A nanobody against a DUF2087 domain-containing protein, one step at a time

The target is a DUF2087 domain-containing protein from Fundicoccus ignavus, and the chain shown may be one domain of it.

Target sequence: MKRIERYFKEGKLTVFPRKEKNKLDVLQYFVQLIESKGEGPFTEKEINAIISDVYGDYSTIRRALVDYGYLLRDDYGAAYRLNDAMAKTEE

Starting nanobody sequence: EVQLVESGGGLVQAGESLRLSCAASGSIEEFDGLGWYRQPPGKQREGVAAILSFGITNYAESVKGRFAISKANAKNTVYLQMNSLRPEDTAVYYCKVRVGLRSYWGQGTQVTVSS

The two are predicted to dock like this:
């Protein structure tokens, strides 16, 4: 069971967890948030704005989303898109 | 695979209300995100309203105060109450759900608002 609500207060993330399990659960929330805005692609500014509504250090969250493969970047700063193939796909 | 069926669209006059329904084939309590999107004529599909984790709701700025998203878990249905409709709200409205990192879309329901 994910217990990430402890990291949130009034819809804002108060701390980005250091343990990977908790970090990934928090990142999944940001995936939901980004998806709620539209299909993309998003500019870096758009991604930053979406994240900054929840957590001030948006660059840390954005980098983590990219590093863990939740967010794909086509060019440096040009376009971001959610990775809709994150599930185990072997085909 | 999740199947979604939207209903409740139609032709209405500006200022009127409509309620959209989205019936899901699975338990919506198991979904990680629930939302409504729309595609206006000649434009890209955009987010309208969503229910996120912890029951947090999110709305496009253009619909805040006029639209309300809700759900009935026992009916596996997501709703969009649309009040004070404007011609700019004319679009095909889509229900979307997220299960993990996968999203599933309904076929869409047309909403047309005449002046």
């Amino acid at each position: 069971m994910k217990r990430i609500e402890r990291y949130f207060k009034e819809g804002k993330l108060t701390v980005f967890p250091r343990k990977e399990k908790n970090k990934l659960d928090v990142l999944q929330y940001f995936v939901q948030l980004i998806e709620s805005k539209g299909e993309g692609p998003f500019t870096e500014k758009e991604i930053n704005a979406i994240i900054s509504d929840v957590y001030g250090d948006y660059s840390t969250i954005r980098r983590a989303l990219v590093d863990y493969g939740y967010l794909l970047r086509d060019d440096y700063g040009a376009a971001y898109r959610l990775n809709d193939a994150m599930a185990k796909t072997e085909e | 695979e999740v199947q979604l069926v939207e209903s409740g669209g139609g032709l209405v006059q500006a200022g009127e209300s409509l309620r959209l329904s989205c019936a899901a084939s699975g338990s919506i309590e198991e979904f990680d995100g629930l939302g409504w999107y729309r595609q206006p004529p000649g434009k890209q599909r955009e987010g309208v309203a969503a229910i996120l984790s912890f029951g947090i709701t999110n709305y496009a700025e253009s619909v805040k105060g006029r639209f309300a998203i809700s759900k009935a878990n026992a009916k596996n249905t997501v709703y969009l109450q649309m009040n004070s409709l404007r011609p700019e709200d004319t679009a095909v409205y889509y229900c979307k759900v997220r299960v993990g990192l996968r999203s599933y879309w309904g076929q869409g329901t047309q909403v047309t608002v005449s002046s």

Nobody has measured binding here: the structures, and the effects of every change, are what a structure prediction model computed.

The first step made four edits to the starting nanobody, numbered straight along the chain. They were L to A at position 52 and N to M at position 58, both in CDR2, and K to N at position 96 and R to M at position 98, both in CDR3. In the parent sequence, L52 packed against the target's Y29, Q32 and L33, and N58 hydrogen-bonded to S36. K96 and R98 each formed a salt bridge with the target's E35. Predicted affinity fell by a large margin, so the parent sequence stayed as it was. The model no longer settled on a trustworthy placement, so there are no new contacts to read. Losing a greasy side chain and two positive charges facing an acidic residue probably hurt, but the four effects cannot be separated.

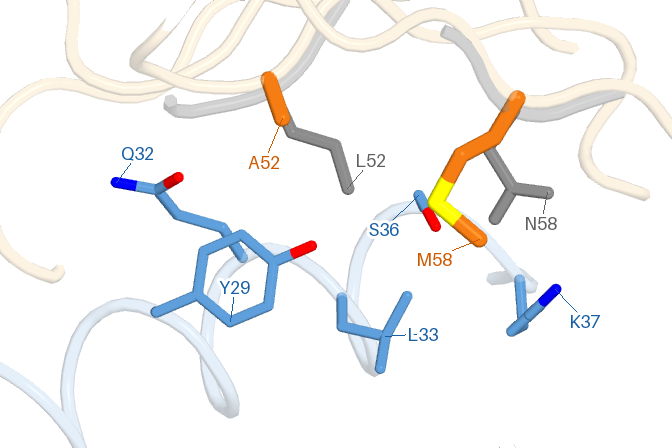
Close-up of L to A at position 52 and N to M at position 58, laid onto the earlier design's pose, with the old side chains gray, the new ones orange and target residues Y29, Q32, L33, S36 and K37 blue. Each close-up shows one of several predicted models, with close polar atoms joined by dashes; the text counts only contacts that most of the models share.

The second step returned to the parent sequence and made one edit, N to T at position 58 in CDR2. N58 hydrogen-bonded to the target's S36. Computed binding hardly moved, and the edit was not kept. T58 made only light contact with S36, while L101 in CDR3 gained a backbone-to-backbone hydrogen bond with the target's A85. That new bond may have offset the lost one.

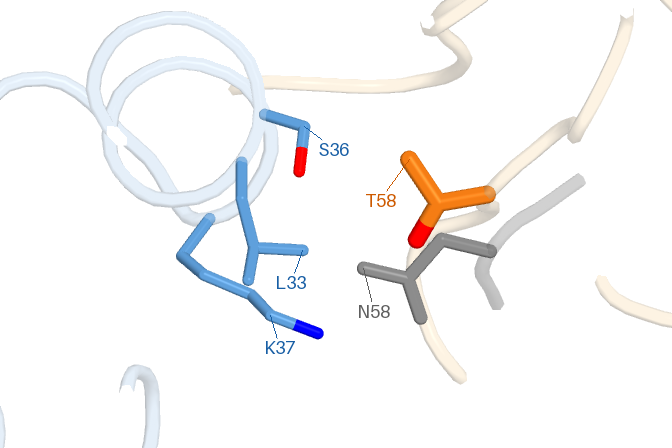
Close-up of N to T at position 58, with target residues L33, S36 and K37.

The third step combined L to W at position 52 in CDR2 with three CDR3 edits: R to K at position 98, G to L at position 100 and L to G at position 101. L52 packed on the target's Y29, Q32 and L33, and R98 held its salt bridge with E35. G100 made a backbone hydrogen bond to Q28, and L101 rested against Y70. This combination is predicted to diminish binding severely, and the parent sequence was retained. Again no reliable placement emerged. Tryptophan is much bulkier than leucine and may not fit where L52 sat, though the other three edits could share the blame.

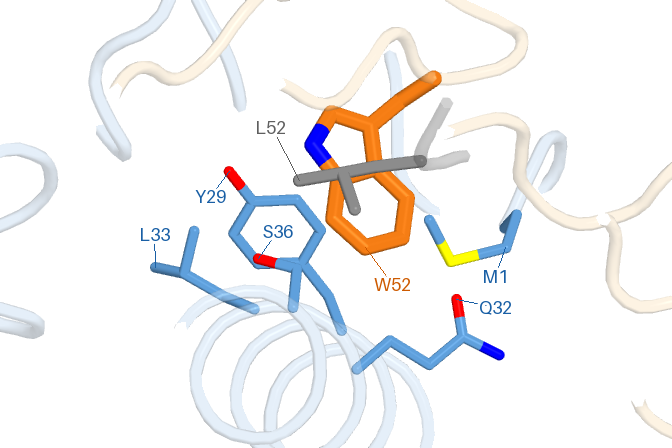
Close-up of L to W at position 52, with target residues M1, Y29, Q32, L33 and S36.

The fourth step tested I to P at position 56, in CDR2, where the isoleucine packed against the target's Y29. The prediction put the variant level with the parent sequence, which was left unchanged. P56 had no lasting contact with the target, and the neighboring S53 also stopped packing on Y29. Since losing both cost almost nothing, the contact made by I56 was probably worth little in this design.

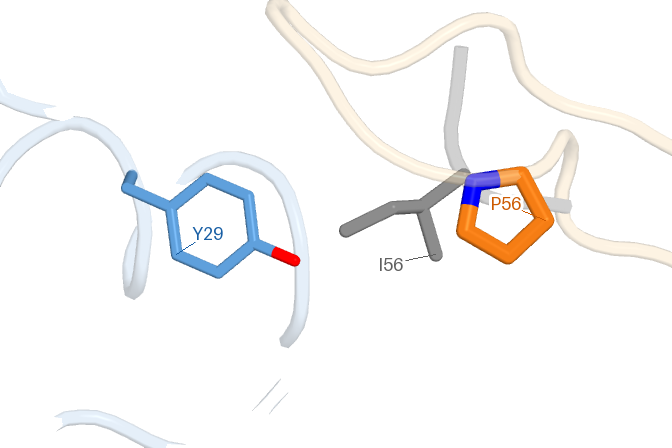
Close-up of I to P at position 56, with target residue Y29.

The fifth step brought four edits together: S to N at position 53 and F to V at position 54 in CDR2, and R to L at position 98 and R to Q at position 102 in CDR3. S53 packed on the target's Y29 and hydrogen-bonded to Q32 through both its backbone and its side chain. F54 lay against I4, E5, F8 and Y29, R98 paired with E35, and R102 packed on A87. The variant came out far behind in the prediction and was dropped. Its placement was too uncertain to interpret. A smaller side chain at 54 and a lost charge at 98 are both plausible causes, but nothing here isolates either one.

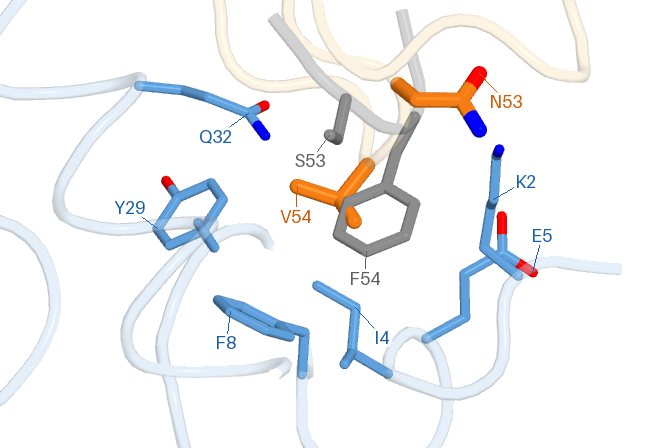
Close-up of S to N at position 53 and F to V at position 54, with target residues K2, I4, E5, F8, Y29 and Q32.

The sixth step also carried four edits: D to N at position 32 in CDR1, L to K at position 52 and F to W at position 54 in CDR2, and S to N at position 103 in CDR3. D32 made a backbone hydrogen bond to the target's Q32, and S103 hydrogen-bonded to E35. L52 packed on Y29, Q32 and L33, while F54 covered I4, E5, F8 and Y29. Together the edits are expected to hurt badly, and the parent sequence carried on. The model gave no dependable pose. One likely contributor is the charged lysine in place of a greasy leucine, though the group cannot be untangled.

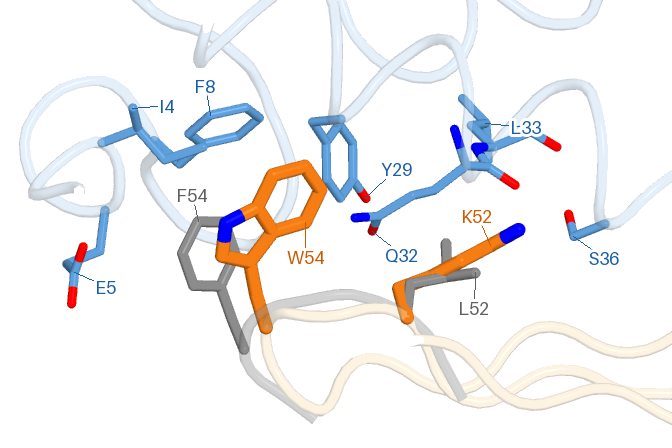
Close-up of L to K at position 52 and F to W at position 54, laid onto the earlier design's pose, with target residues I4, E5, F8, Y29, Q32, L33 and S36.

The seventh step was R to M at position 102, in CDR3, where the arginine packed on the target's A87. Computed binding stayed about where it was, and the arginine was kept. M102 grazed M86 and A87, and R98 picked up a salt bridge with the target's D84. That extra charge pairing may have made up for the weaker contact at 102.

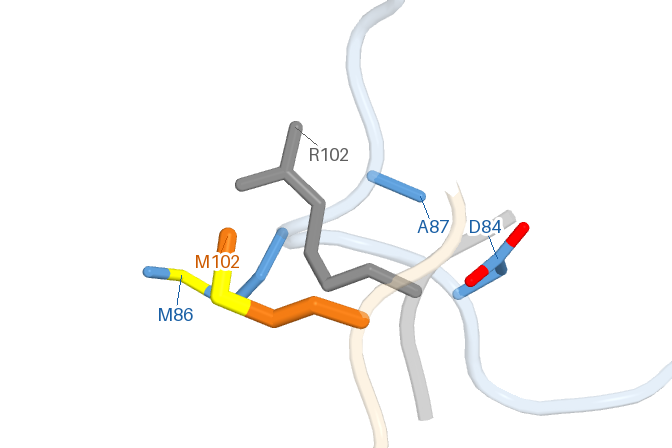
Close-up of R to M at position 102, with target residues D84, M86 and A87.

The eighth step placed a side chain where there had been none: G to L at position 33, in CDR1. The glycine had no lasting contact with the target. This edit is expected to help, by a plain margin, and L33 became part of the parent sequence. The new leucine packed on the target's Q32, E35 and S36. The pose shifted as a whole, and F54 now also reached M1. Filling an empty spot with a greasy side chain is the likely source of the gain, although the shift makes that less certain.

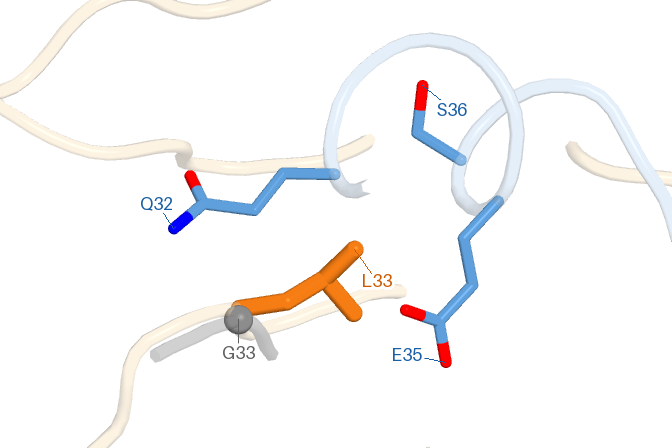
Close-up of G to L at position 33, with target residues Q32, E35 and S36.

The ninth step, built on the L33 design, was G to D at position 100 in CDR3. In the shifted pose, G100 only brushed the target's A87. Predicted affinity was essentially unchanged, and the glycine stayed. D100 sat near the target's E90, which is also negative, so some repulsion is likely. Meanwhile D32 gained packing on Q32, and L101 gained packing on Q28, which may have balanced it.

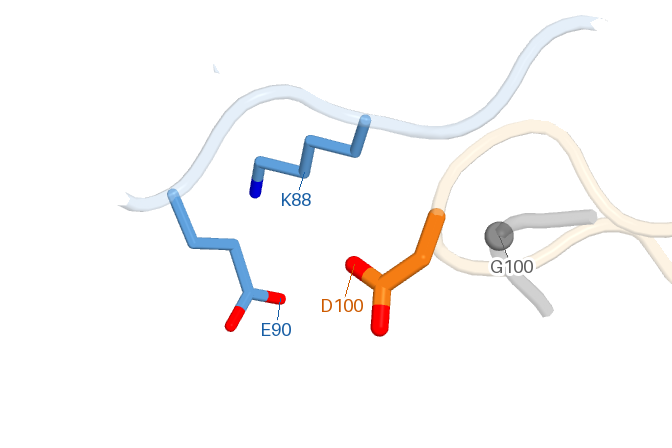
Close-up of G to D at position 100, with target residues K88 and E90.

The tenth step made a single edit at position 52 in CDR2, L to Y. L52 was still packed against the target's Y29, Q32 and L33. Computed binding went down sharply, and the leucine remained. The model lost its confident placement of the nanobody. With no other edit present, the loss belongs to this substitution, and tyrosine's larger, more polar side chain probably does not suit the space that leucine fills.

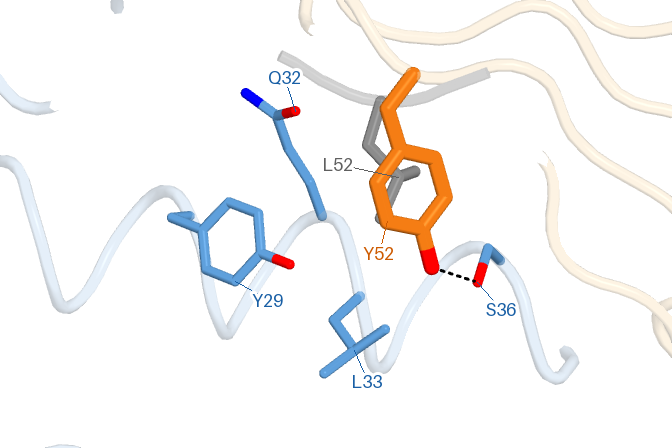
Close-up of L to Y at position 52, with target residues Y29, Q32, L33 and S36.

The eleventh step went back to position 56 in CDR2, with I to V. I56 packed on the target's Y29. The outcome was a near tie, so the parent sequence did not change. V56 touched Y29 only lightly, as might be expected of a slightly smaller side chain, and the prediction was again insensitive to losing contact here.

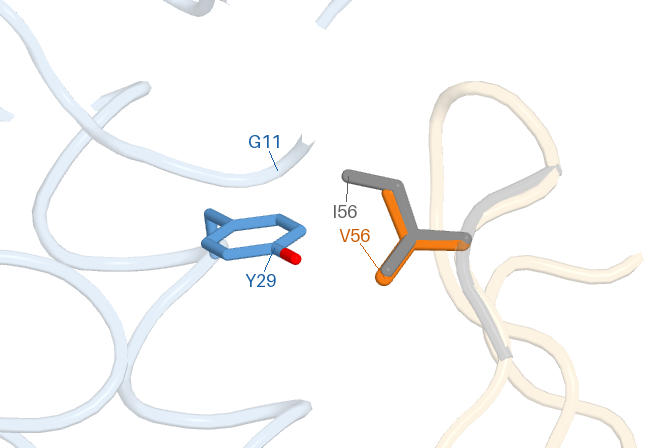
Close-up of I to V at position 56, with target residues G11 and Y29.

The twelfth step was G to E at position 100 in CDR3, where the glycine skimmed the target's A87. The prediction barely distinguished the variant from the parent sequence, which was kept. E100 found no lasting partner on the target. A negative side chain has little to gain close to the target's own acidic E90.

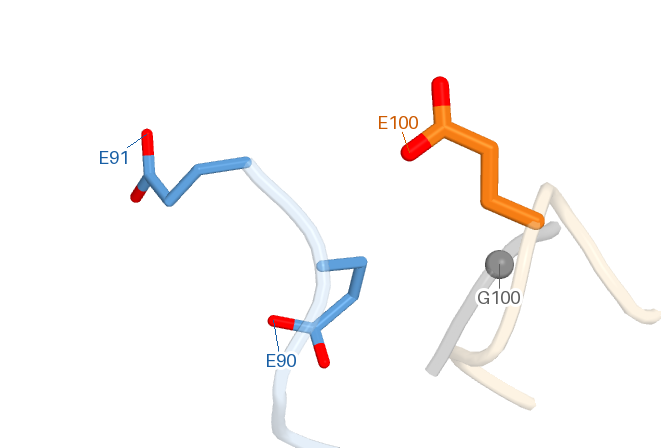
Close-up of G to E at position 100, with target residues E90 and E91.

The thirteenth step was L to R at position 101, in CDR3. L101 lightly touched the target's D84, A85, M86, A87 and K88. The edit is predicted to boost binding by a large margin, and R101 was carried forward. Its own contacts stayed light, on D84, A85, A87 and K88. Elsewhere, Y59 gained a backbone hydrogen bond to K37, while L33 stopped packing on Q32 and R45 stopped packing on E39. Attraction between the arginine and the acidic D84 may contribute, but the listed contacts do not explain so large a gain.

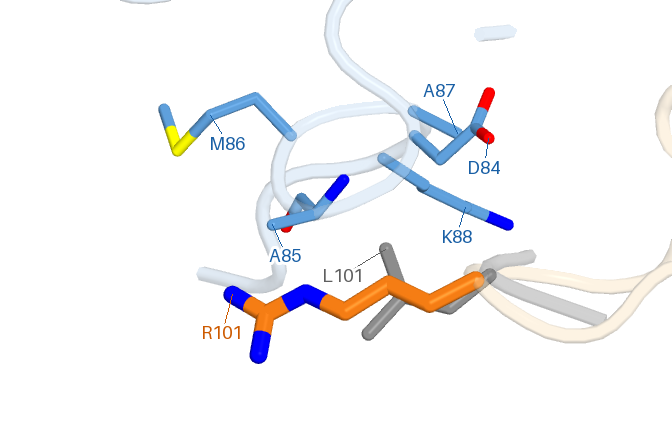
Close-up of L to R at position 101, with target residues D84, A85, M86, A87 and K88.

The fourteenth step rewrote a stretch of CDR2 in the R101 design: S to P at position 53, F to L at position 54, G to D at position 55 and I to L at position 56. S53 packed on the target's M1 and hydrogen-bonded to Q32 through backbone and side chain. F54 packed on M1, I4, E5 and F8, I56 packed on Y29, and G55 had no lasting contact. The variant came out plainly ahead in the prediction, and all four edits were kept. P53 now packed on Y29, L54 held I4, E5 and F8, and L56 reached G11 as well as Y29, while D55 still touched nothing steadily. D32 exchanged its backbone hydrogen bond to Q32 for packing on it, Y37 gained packing on S36 as A50 lost it, and R45 packed on E39 again. More greasy contact may outweigh the lost hydrogen bonds, but no single edit can claim the gain.

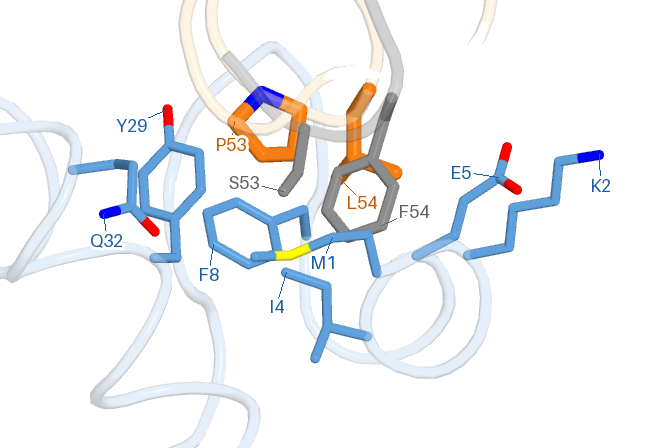
Close-up of S to P at position 53 and F to L at position 54, with target residues M1, K2, I4, E5, F8, Y29 and Q32.

The fifteenth step made the conservative swap of L to I at position 52 in CDR2. L52 packed on the target's Y29, Q32 and L33. Even so, predicted affinity dropped steeply, and the leucine was retained. I52 kept Y29 and Q32 but lost L33. P53 gained packing on Q32, while D32 lost its packing on Q32, Y37 on S36 and R45 on E39. The two side chains are equally greasy and equal in size, so their difference in shape is the likely cause.

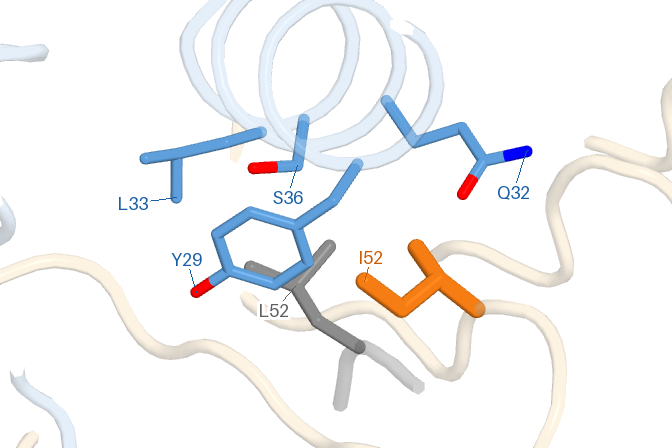
Close-up of L to I at position 52, with target residues Y29, Q32, L33 and S36.

The sixteenth step was L to Y at position 33, in CDR1, where the leucine packed on the target's E35 and S36. Computed binding fell far below that of the parent sequence, and L33 stayed. On paper Y33 did more: it packed on Q32, E35 and S36 and hydrogen-bonded to the backbone of S36. Around it, D32 returned to a backbone hydrogen bond with Q32 in place of packing, Y37 moved its packing from S36 to G38, A50 packed on S36, and Y59 lost its backbone bond to K37. The contacts do not account for the size of the loss, though tyrosine's extra bulk may have disturbed its neighbors.

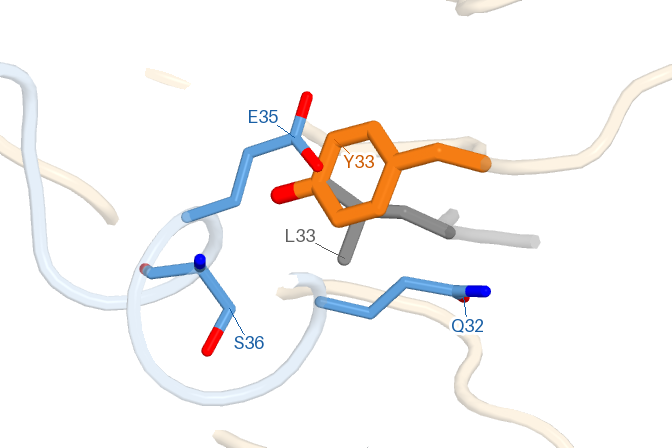
Close-up of L to Y at position 33, with target residues Q32, E35 and S36.

The seventeenth step tried L to Q at the same position, 33, where the leucine lay against the target's E35 and S36. This edit, too, is predicted to diminish binding strongly, and it was not adopted. Q33 hydrogen-bonded to both the side chain and the backbone of the target's Q32 but no longer packed on E35 or S36. P53 gained packing on Q32, while D32 lost its packing there, Y37 lost S36 and R98 no longer packed on E35. Swapping a greasy side chain for a polar one probably gave up more than the new hydrogen bonds returned.

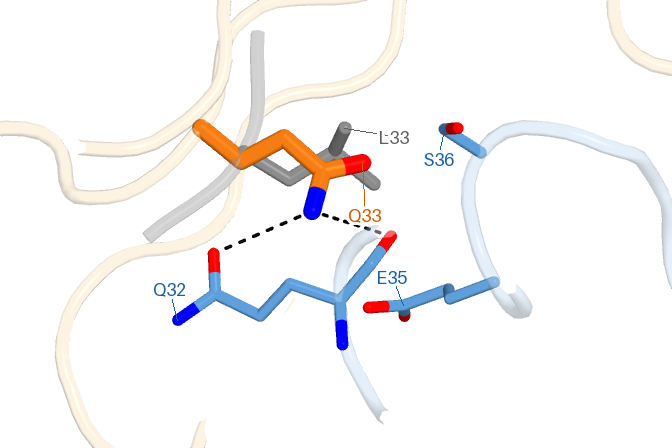
Close-up of L to Q at position 33, with target residues Q32, E35 and S36.

The eighteenth step joined D to N at position 32 in CDR1 with P to S at position 53, L to F at position 54 and T to E at position 57 in CDR2. D32 packed on the target's Q32 and formed a salt bridge with K88. P53 packed on Y29, L54 packed on I4, E5 and F8, and T57 had no lasting contact. The variant is expected to bind less well, by a plain margin, and the parent sequence stood. N32 only grazed Q32 and K88. S53 kept Y29 and regained its hydrogen bonds to Q32, F54 added M1, E57 touched nothing steadily, and R45 lost its packing on E39. Losing the negative charge that faced K88 is a likely contributor, but the edits came as a group.

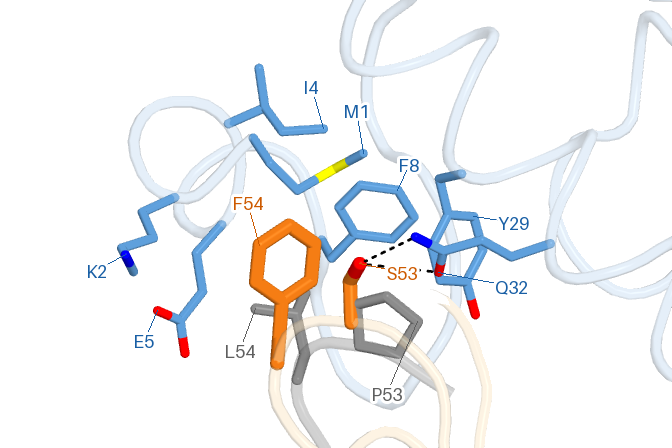
Close-up of P to S at position 53 and L to F at position 54, with target residues M1, K2, I4, E5, F8, Y29 and Q32.

The best design overall is therefore the one formed at the fourteenth step, predicted to bind far better than the start. It carries L33, P53, L54, D55, L56 and R101.

Final nanobody sequence: EVQLVESGGGLVQAGESLRLSCAASGSIEEFDLLGWYRQPPGKQREGVAAILPLDLTNYAESVKGRFAISKANAKNTVYLQMNSLRPEDTAVYYCKVRVGRRSYWGQGTQVTVSS

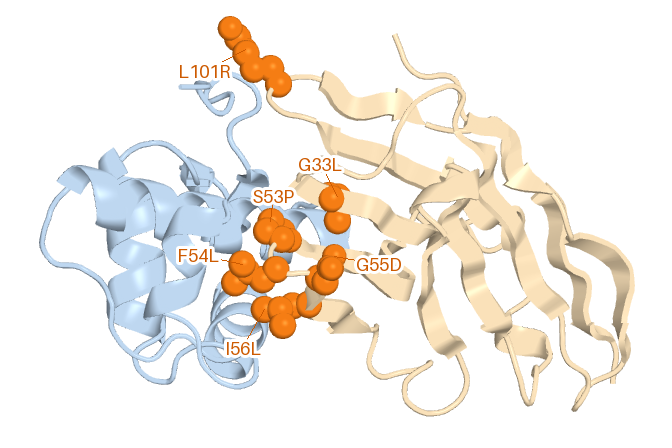
The whole final complex, with the target pale blue, the nanobody pale orange and the side chains that differ from the start shown as orange spheres.

What the predictions favor is a greasy center with charges placed around it. Position 52 is the clearest case: it wants leucine, against the target's Y29, Q32 and L33. Tyrosine and even isoleucine were costly there on their own, and alanine, tryptophan and lysine appeared only in groups that failed. Position 33 also wants leucine, against E35 and S36; glycine leaves the spot empty, and tyrosine and glutamine both fared much worse.

At position 54, a greasy side chain covers I4, E5 and F8. Leucine appears in the best design, but it was never separated from its companions, and neither was proline at 53. Position 56 tolerated proline and valine in earlier versions of the design, so its leucine is a weaker lesson.

The target's E35 calls for positive charge, which K96 and R98 supply. Every edit that removed or altered those residues came in a losing group, so keeping them is prudent rather than proven. Arginine at 101 is strongly favored, though its contacts do not fully say why. Aspartate at 32 pairs with K88 and is worth keeping, with the same caution about grouped edits.

Positions 58, 100 and 102 were forgiving when changed singly, to threonine, to either acidic residue and to methionine respectively. The main things to avoid are any replacement of L52, a polar or bulkier aromatic side chain at 33, and the expectation that more hydrogen bonds must mean a better design: at position 33, both variants gained them and were still predicted to be much weaker.